Side-chain edits in a nanobody modelled against a RelE/StbE family toxin

The target is a type II toxin-antitoxin system mRNA interferase toxin of the RelE/StbE family, from Methanobacterium.

Target sequence: MTFFLDVSDEAKHRLRKLKKKDPELTKRILKKFDLIIKNPYHYEVLKGDLHDARKAPVGDKYRIIFDIHEDEKSVIILLFGHRKDIYTKNELFKAFQKSKKRR

Starting nanobody, numbered sequentially along the chain: QVQLQESGGGLVQPGGSLRLSCAASGDTSSLRSVGWYRQSPGKQRELVATILDNGIPIHVYSVKGRFTISRENAKNAWYLQMNSLKPEDTGVYYCHARKSPSDQSWGQGTQVTVSS

Backbone model:
């Protein structure tokens, strides 16, 4: 069974804005969601403040950050963005803290 | 608790179309997503499409361009329009609703058979 897909409020808001601004990048991100839920443990685990979250590439420049709730067989998409700045976004840490509390 | 009931499955020839419906009842006020999963014989249940509570649809790659998930806000109803059906689309299609990781509901399933 593939994992269930959940999307953080922060990621949902960013998806809505991106869909208007860059529909083609949005399609690539959504396609990657499909790949992530089929094998989420394939992707690299993050360390530090994002400990246990994982990252998946979208092309060379973008990343999707997600958390796994194994008991519920769910992937929580936390945020996505450019690799140069996604790891410092307050949105990401907010989504991650909410995901940890829901565990 | 949310109760879900599917309809619209059946037998169809390759290239044909079907429209699945999912009606929800009970406490639907905090649904985060509603979607469709399918199970082919001998395989595990897999995501087909889901629609988030902000209206963004997500379709798996194998159905992109052929299937369209939609919702009817006034009716607590969700639809899966399936066009250009292929034999590999055969399976039992389940409606799935999620309020939270631990609060999920399944429908009973509706059979879709695509064969000559």
């Amino acid at each position: 069974m593939t994992f269930f897909l959940d999307v953080s409020d922060e990621a949902k808001h960013r998806l809505r804005k991106l869909k208007k601004k860059d529909p083609e990048l949005t399609k690539r991100i959504l396609k990657k969601f499909d790949l992530i839920i089929k094998n989420p443990y394939h992707y690299e685990v993050l360390k530090g403040d994002l400990h246990d979250a994982r990252k998946a590439p979208v092309g060379d420049k973008y990343r999707i950050i997600f958390d796994i709730h194994e008991d519920e067989k769910s992937v929580i998409i936390l945020l996505f963005g450019h690799r140069k700045d996604i790891y410092t976004k307050n949105e990401l840490f907010k989504a991650f803290q909410k995901s940890k509390k829901r565990r | 608790q949310v109760q879900l009931q599917e309809s619209g499955g059946g037998l169809v020839q390759p290239g044909g179309s079907l429209r699945l419906s999912c009606a929800a009842s009970g406490d639907t006020s905090s649904l985060r997503s509603v979607g469709w999963y399918r199970q082919s014989p001998g395989k595990q249940r897999e995501l087909v499409a889901t629609i988030l509570d902000n209206g963004i649809p997500i379709h798996v790659y194998s159905v992109k361009g052929r299937f369209t998930i939609s919702r009817e806000n006034a009716k607590n109803a969700w639809y899966l329009q399936m066009n250009s059906l292929k034999p590999e689309d055969t399976g039992v299609y389940y409606c799935h609703a999620r309020k939270s990781p631990s609060d999920q509901s399944w429908g009973q399933g509706t059979q879709v058979t695509v064969s000559s």

All structures and binding outcomes described here are computed predictions, not measurements.

The first variant, D53Y, replaces a CDR2 aspartate that forms a salt bridge with the target's Lys12. It scores far below the parent sequence, and no reliable bound arrangement emerges. Bulky, uncharged tyrosine probably cannot reproduce the short aspartate's pairing with the lysine.

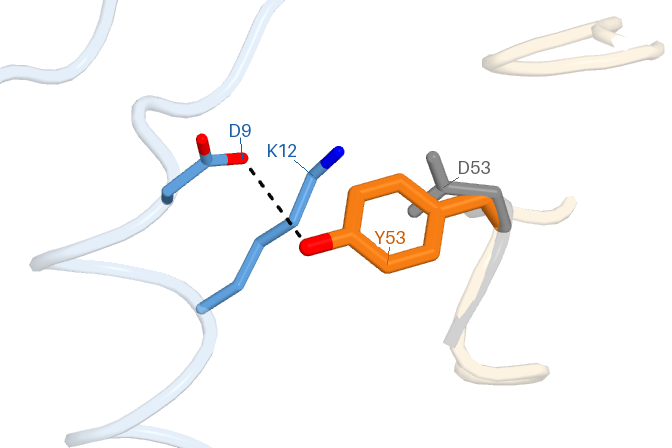
D53Y beside target Asp9 and Lys12, with the old side chain in gray, the new one in orange and target residues in blue. Dashes in these pictures mark polar contacts in a single prediction; only those that persist from model to model count as bonds in the text.

P57Y alters a CDR2 proline that only grazes the target's Lys19 and Leu30. Computed binding goes down, and the nanobody's placement becomes uncertain. The sparse original contacts explain little, though proline's rigidity may help shape the loop.

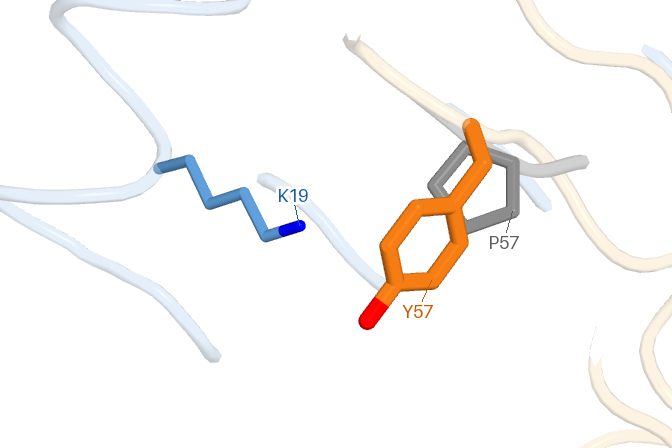
P57Y near target Lys19.

Leu52, also in CDR2, rests against Val7 and Lys12 of the target. L52R is predicted to destabilize the complex severely, leaving no dependable binding geometry. Arginine may suit neither the nonpolar valine nor the positively charged lysine.

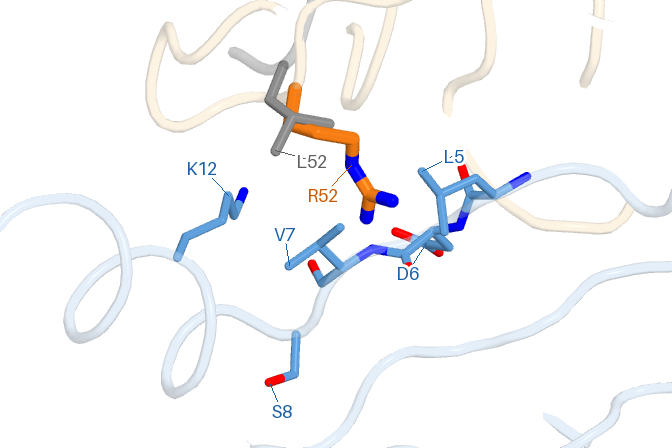
L52R, superimposed on the parent's pose, with target Leu5, Asp6, Val7, Ser8 and Lys12.

I56H changes the CDR2 isoleucine that lies against the target's Leu15. The edit is expected to hurt considerably, and the modelled interface is too uncertain to interpret. A flat, polar ring is probably a poor substitute for a branched hydrocarbon beside leucine.

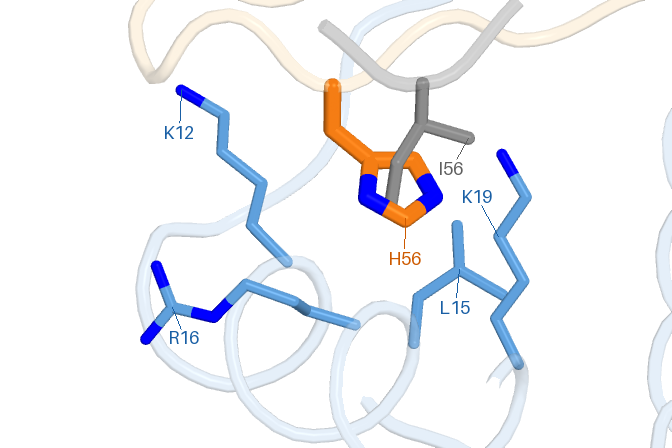
I56H with target Lys12, Leu15, Arg16 and Lys19.

In CDR3, Q104H replaces a glutamine in contact with Phe4, on a strand of the target. This variant scores far above the parent sequence and takes its place. His104 keeps the Phe4 contact, while the binder's Asn54 no longer leans on target Lys12. An aromatic imidazole may pair better with the phenyl ring than a flexible amide does.

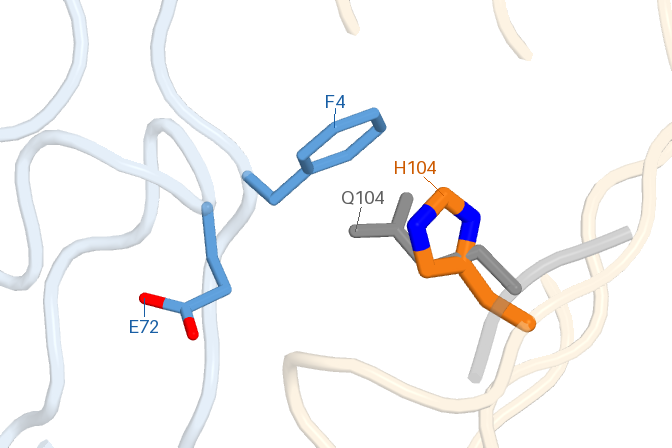
Q104H with target Phe4 and Glu72.

In the new parent sequence, the binder's Ile56 touches both Leu15 and Arg16 on a target helix. With I56R, computed binding drops sharply and no convincing complex is found. The edit likely sacrifices hydrophobic packing while bringing like charges together.

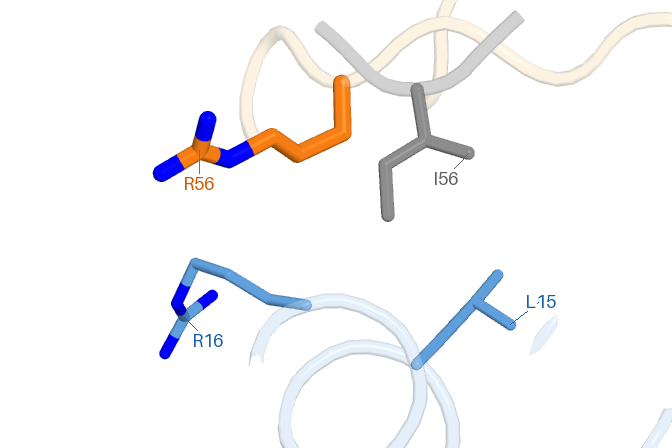
I56R beside target Leu15 and Arg16.

I56A shortens the same side chain, which meets target Leu15 and Arg16, to a methyl group. It is predicted to be highly damaging, with the binding mode unresolved. Alongside histidine and arginine, this suggests that the site needs both nonpolar character and sufficient bulk.

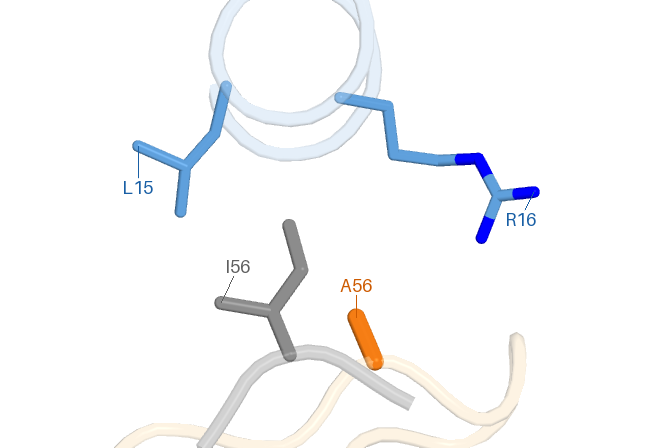
I56A beside target Leu15 and Arg16.

Thr50 of CDR2 makes only a glancing contact with the target's Leu5. T50S scores well below the parent sequence and yields no trustworthy placement. So light a contact hardly explains the loss, but threonine's branched shape may support the start of the loop.

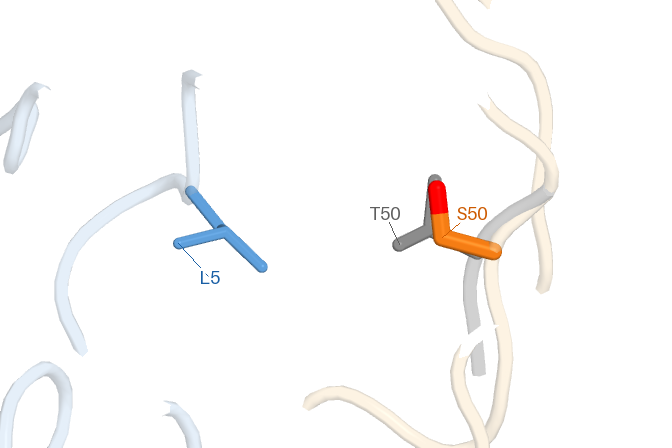
T50S near target Leu5.

T50N puts an amide in place of that threonine at the edge of target Leu5. It is expected to hurt greatly, and the complex is again poorly defined. Asparagine, like serine, lacks threonine's methyl group and beta branch, which may be the common cause.

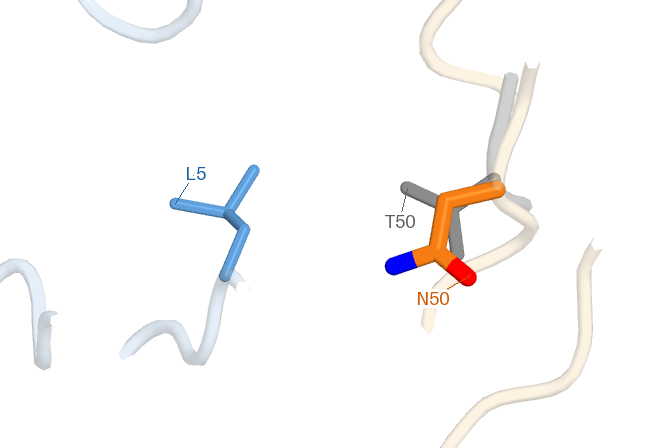
T50N near target Leu5.

D53E lengthens the binder's salt-bridge partner for target Lys12 by one methylene. Computed binding falls steeply, and the nanobody finds no well-supported position. Since the charge is preserved, aspartate's particular reach or its influence on loop shape probably matters too.

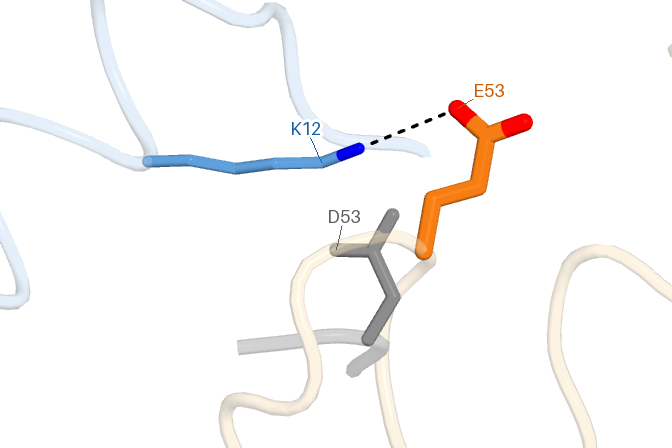
D53E beside target Lys12.

P101I edits a CDR3 proline that, in the current parent sequence, sits against the target's Glu72. The edit is predicted to be advantageous and is carried forward with Q104H. Ile101 touches target Asp6, His69, Glu72, Ser74, Ile76 and Arg102. Its branched side chain appears to fill a patch that proline leaves largely uncovered, including the hydrophobic Ile76.

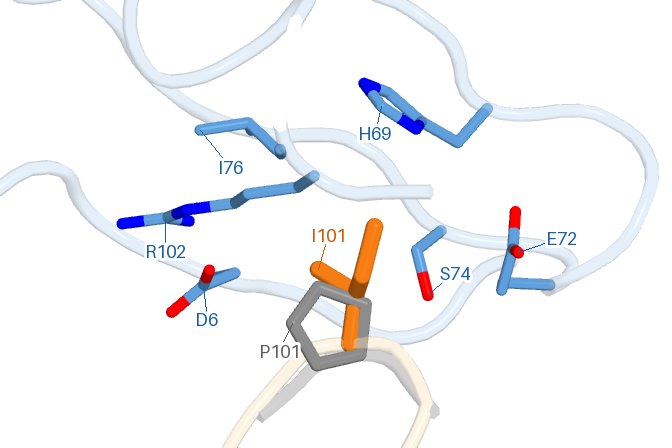
P101I among target Asp6, His69, Glu72, Ser74, Ile76 and Arg102.

R98M replaces a CDR3 arginine that now contacts the target's Phe4. It is predicted to stabilize the complex and joins the parent sequence. Met98 lies against target Asp6, while the binder's Leu47 and Ile58 lose contact with target Ile37 and Leu5, respectively. These shifts do not explain the gain, although a neutral side chain may be easier to bury than arginine.

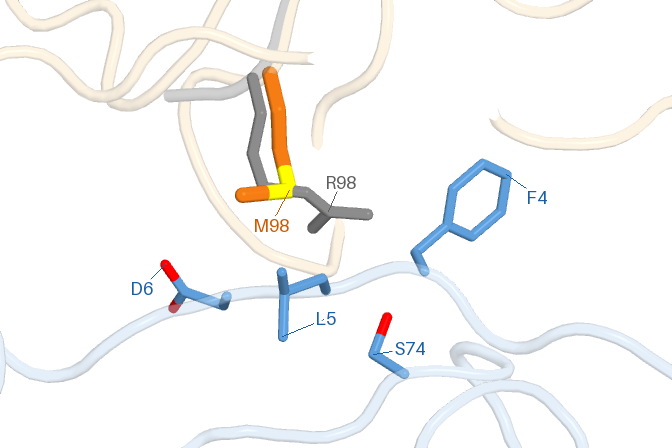
R98M with target Phe4, Leu5, Asp6 and Ser74.

L52W enlarges the binder's leucine that meets target Val7 and Lys12. The variant scores far below the parent sequence. Trp52 retains those neighbours and also reaches target Leu5 and Asp6, but the binder's Asn54 loses its hydrogen bond to the Lys12 backbone. The large ring may displace the loop, so broader contact need not mean better fit.

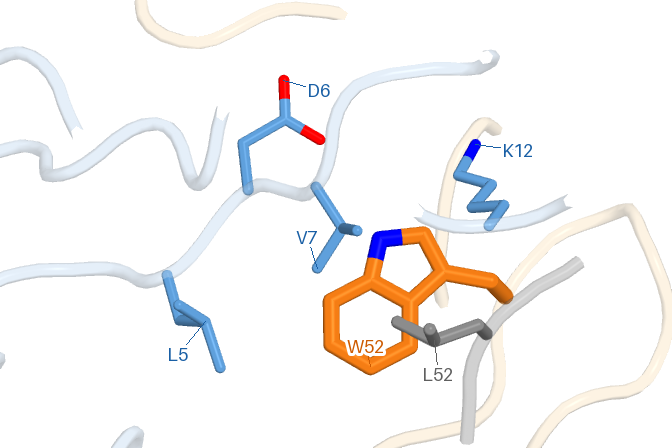
L52W with target Leu5, Asp6, Val7 and Lys12.

H104E exchanges the binder's histidine on target Phe4 for an acid. This is predicted to destabilize the complex strongly. Glu104 scarcely reaches Phe4, and the binder's His96 also loses contact with that ring, although its Leu47 and Ile58 regain target Ile37 and Leu5. A carboxylate probably disrupts the aromatic cluster around Phe4.

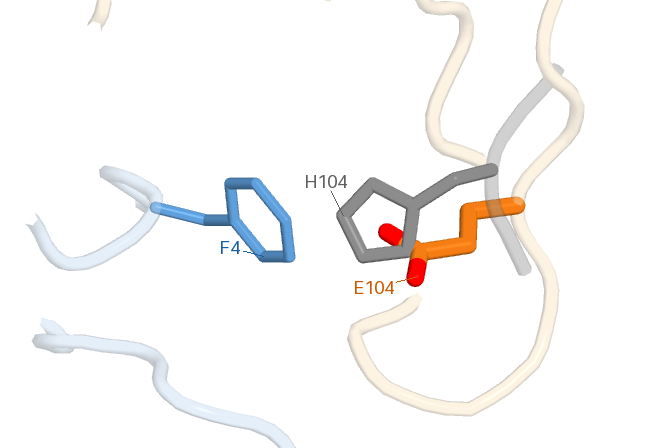
H104E beside target Phe4.

L52D places a short acid where the binder's leucine spans target Val7 and Lys12. Computed binding goes down by a wide margin. Asp52 touches Lys12 but not Val7; the binder's Asn54 loses both its packing and its hydrogen bond with Lys12, and its Ile58 leaves target Leu30. Taken with arginine and tryptophan, this points to a site suited to a medium-sized nonpolar residue.

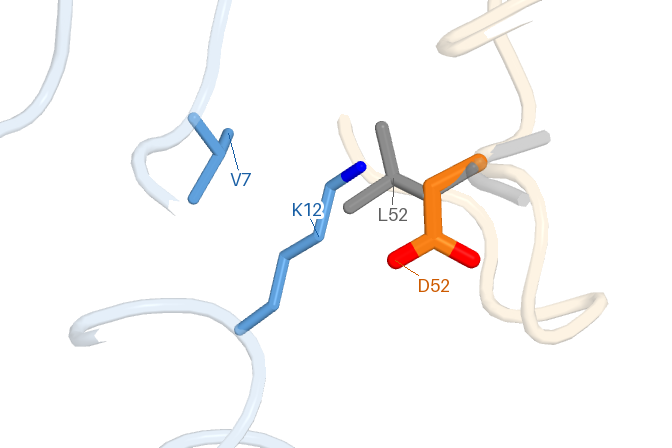
L52D with target Val7 and Lys12.

I101Y replaces the CDR3 isoleucine that contacts target Asp6, His69, Glu72, Ser74, Ile76 and Arg102. It is expected to hurt. Tyr101 keeps most of these neighbours and forms a backbone hydrogen bond with Ser74, but no longer packs against Ser74 or Arg102. The flat ring may fit this patch less closely than isoleucine.

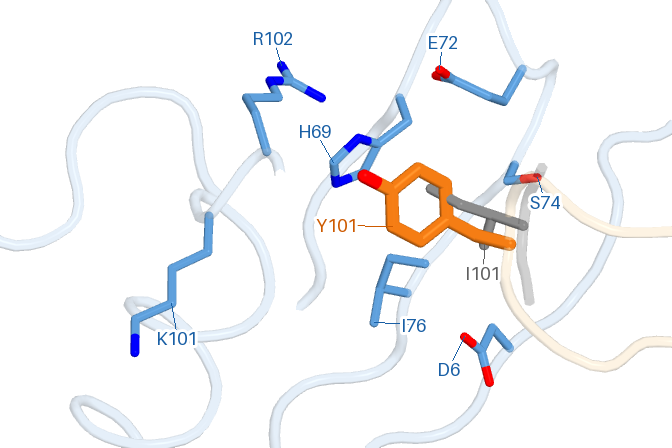
I101Y among target Asp6, His69, Glu72, Ser74, Ile76, Lys101 and Arg102.

The best design is R98M+P101I+Q104H, which scores far above the starting nanobody and has a confidently predicted interface.

Final sequence: QVQLQESGGGLVQPGGSLRLSCAASGDTSSLRSVGWYRQSPGKQRELVATILDNGIPIHVYSVKGRFTISRENAKNAWYLQMNSLKPEDTGVYYCHAMKSISDHSWGQGTQVTVSS

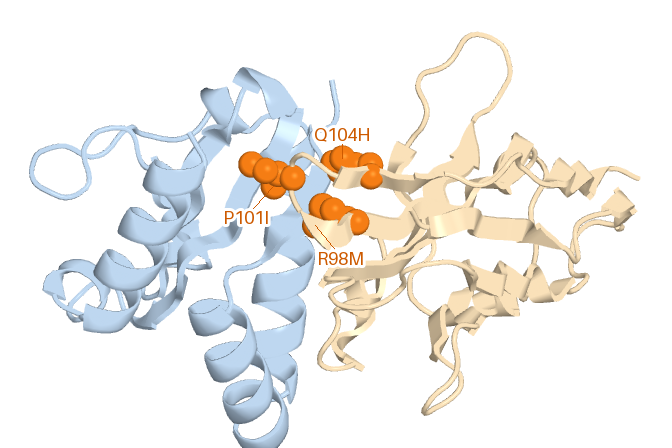
The final complex, with the target in pale blue, the binder in pale orange and the side chains that differ from the start as orange spheres.

For this target, the predictions favor a nanobody that surrounds Phe4 with aromatic side chains, supplied here by Tyr37, His96, His104 and Trp106, and avoids an acid at position 104. Elsewhere in CDR3, they favor methionine over arginine at 98, and isoleucine over proline or tyrosine at 101, facing the target patch around Ile76. The binder's Arg32 forms salt bridges with target Asp6 and Asp9, and its Val60 and Tyr61 meet the helix bearing Lys31 and Asp34, though no variant tests these positions.

In CDR2, the predictions favor the original residues: medium-sized aliphatic side chains at 52 and 56 against target Val7 and Leu15, a short acid at 53 for target Lys12, and Thr50 and Pro57 despite their faint contacts. They disfavor charge or a large ring at 52, polar or very small residues at 56, and even conservative replacements at 50 and 53.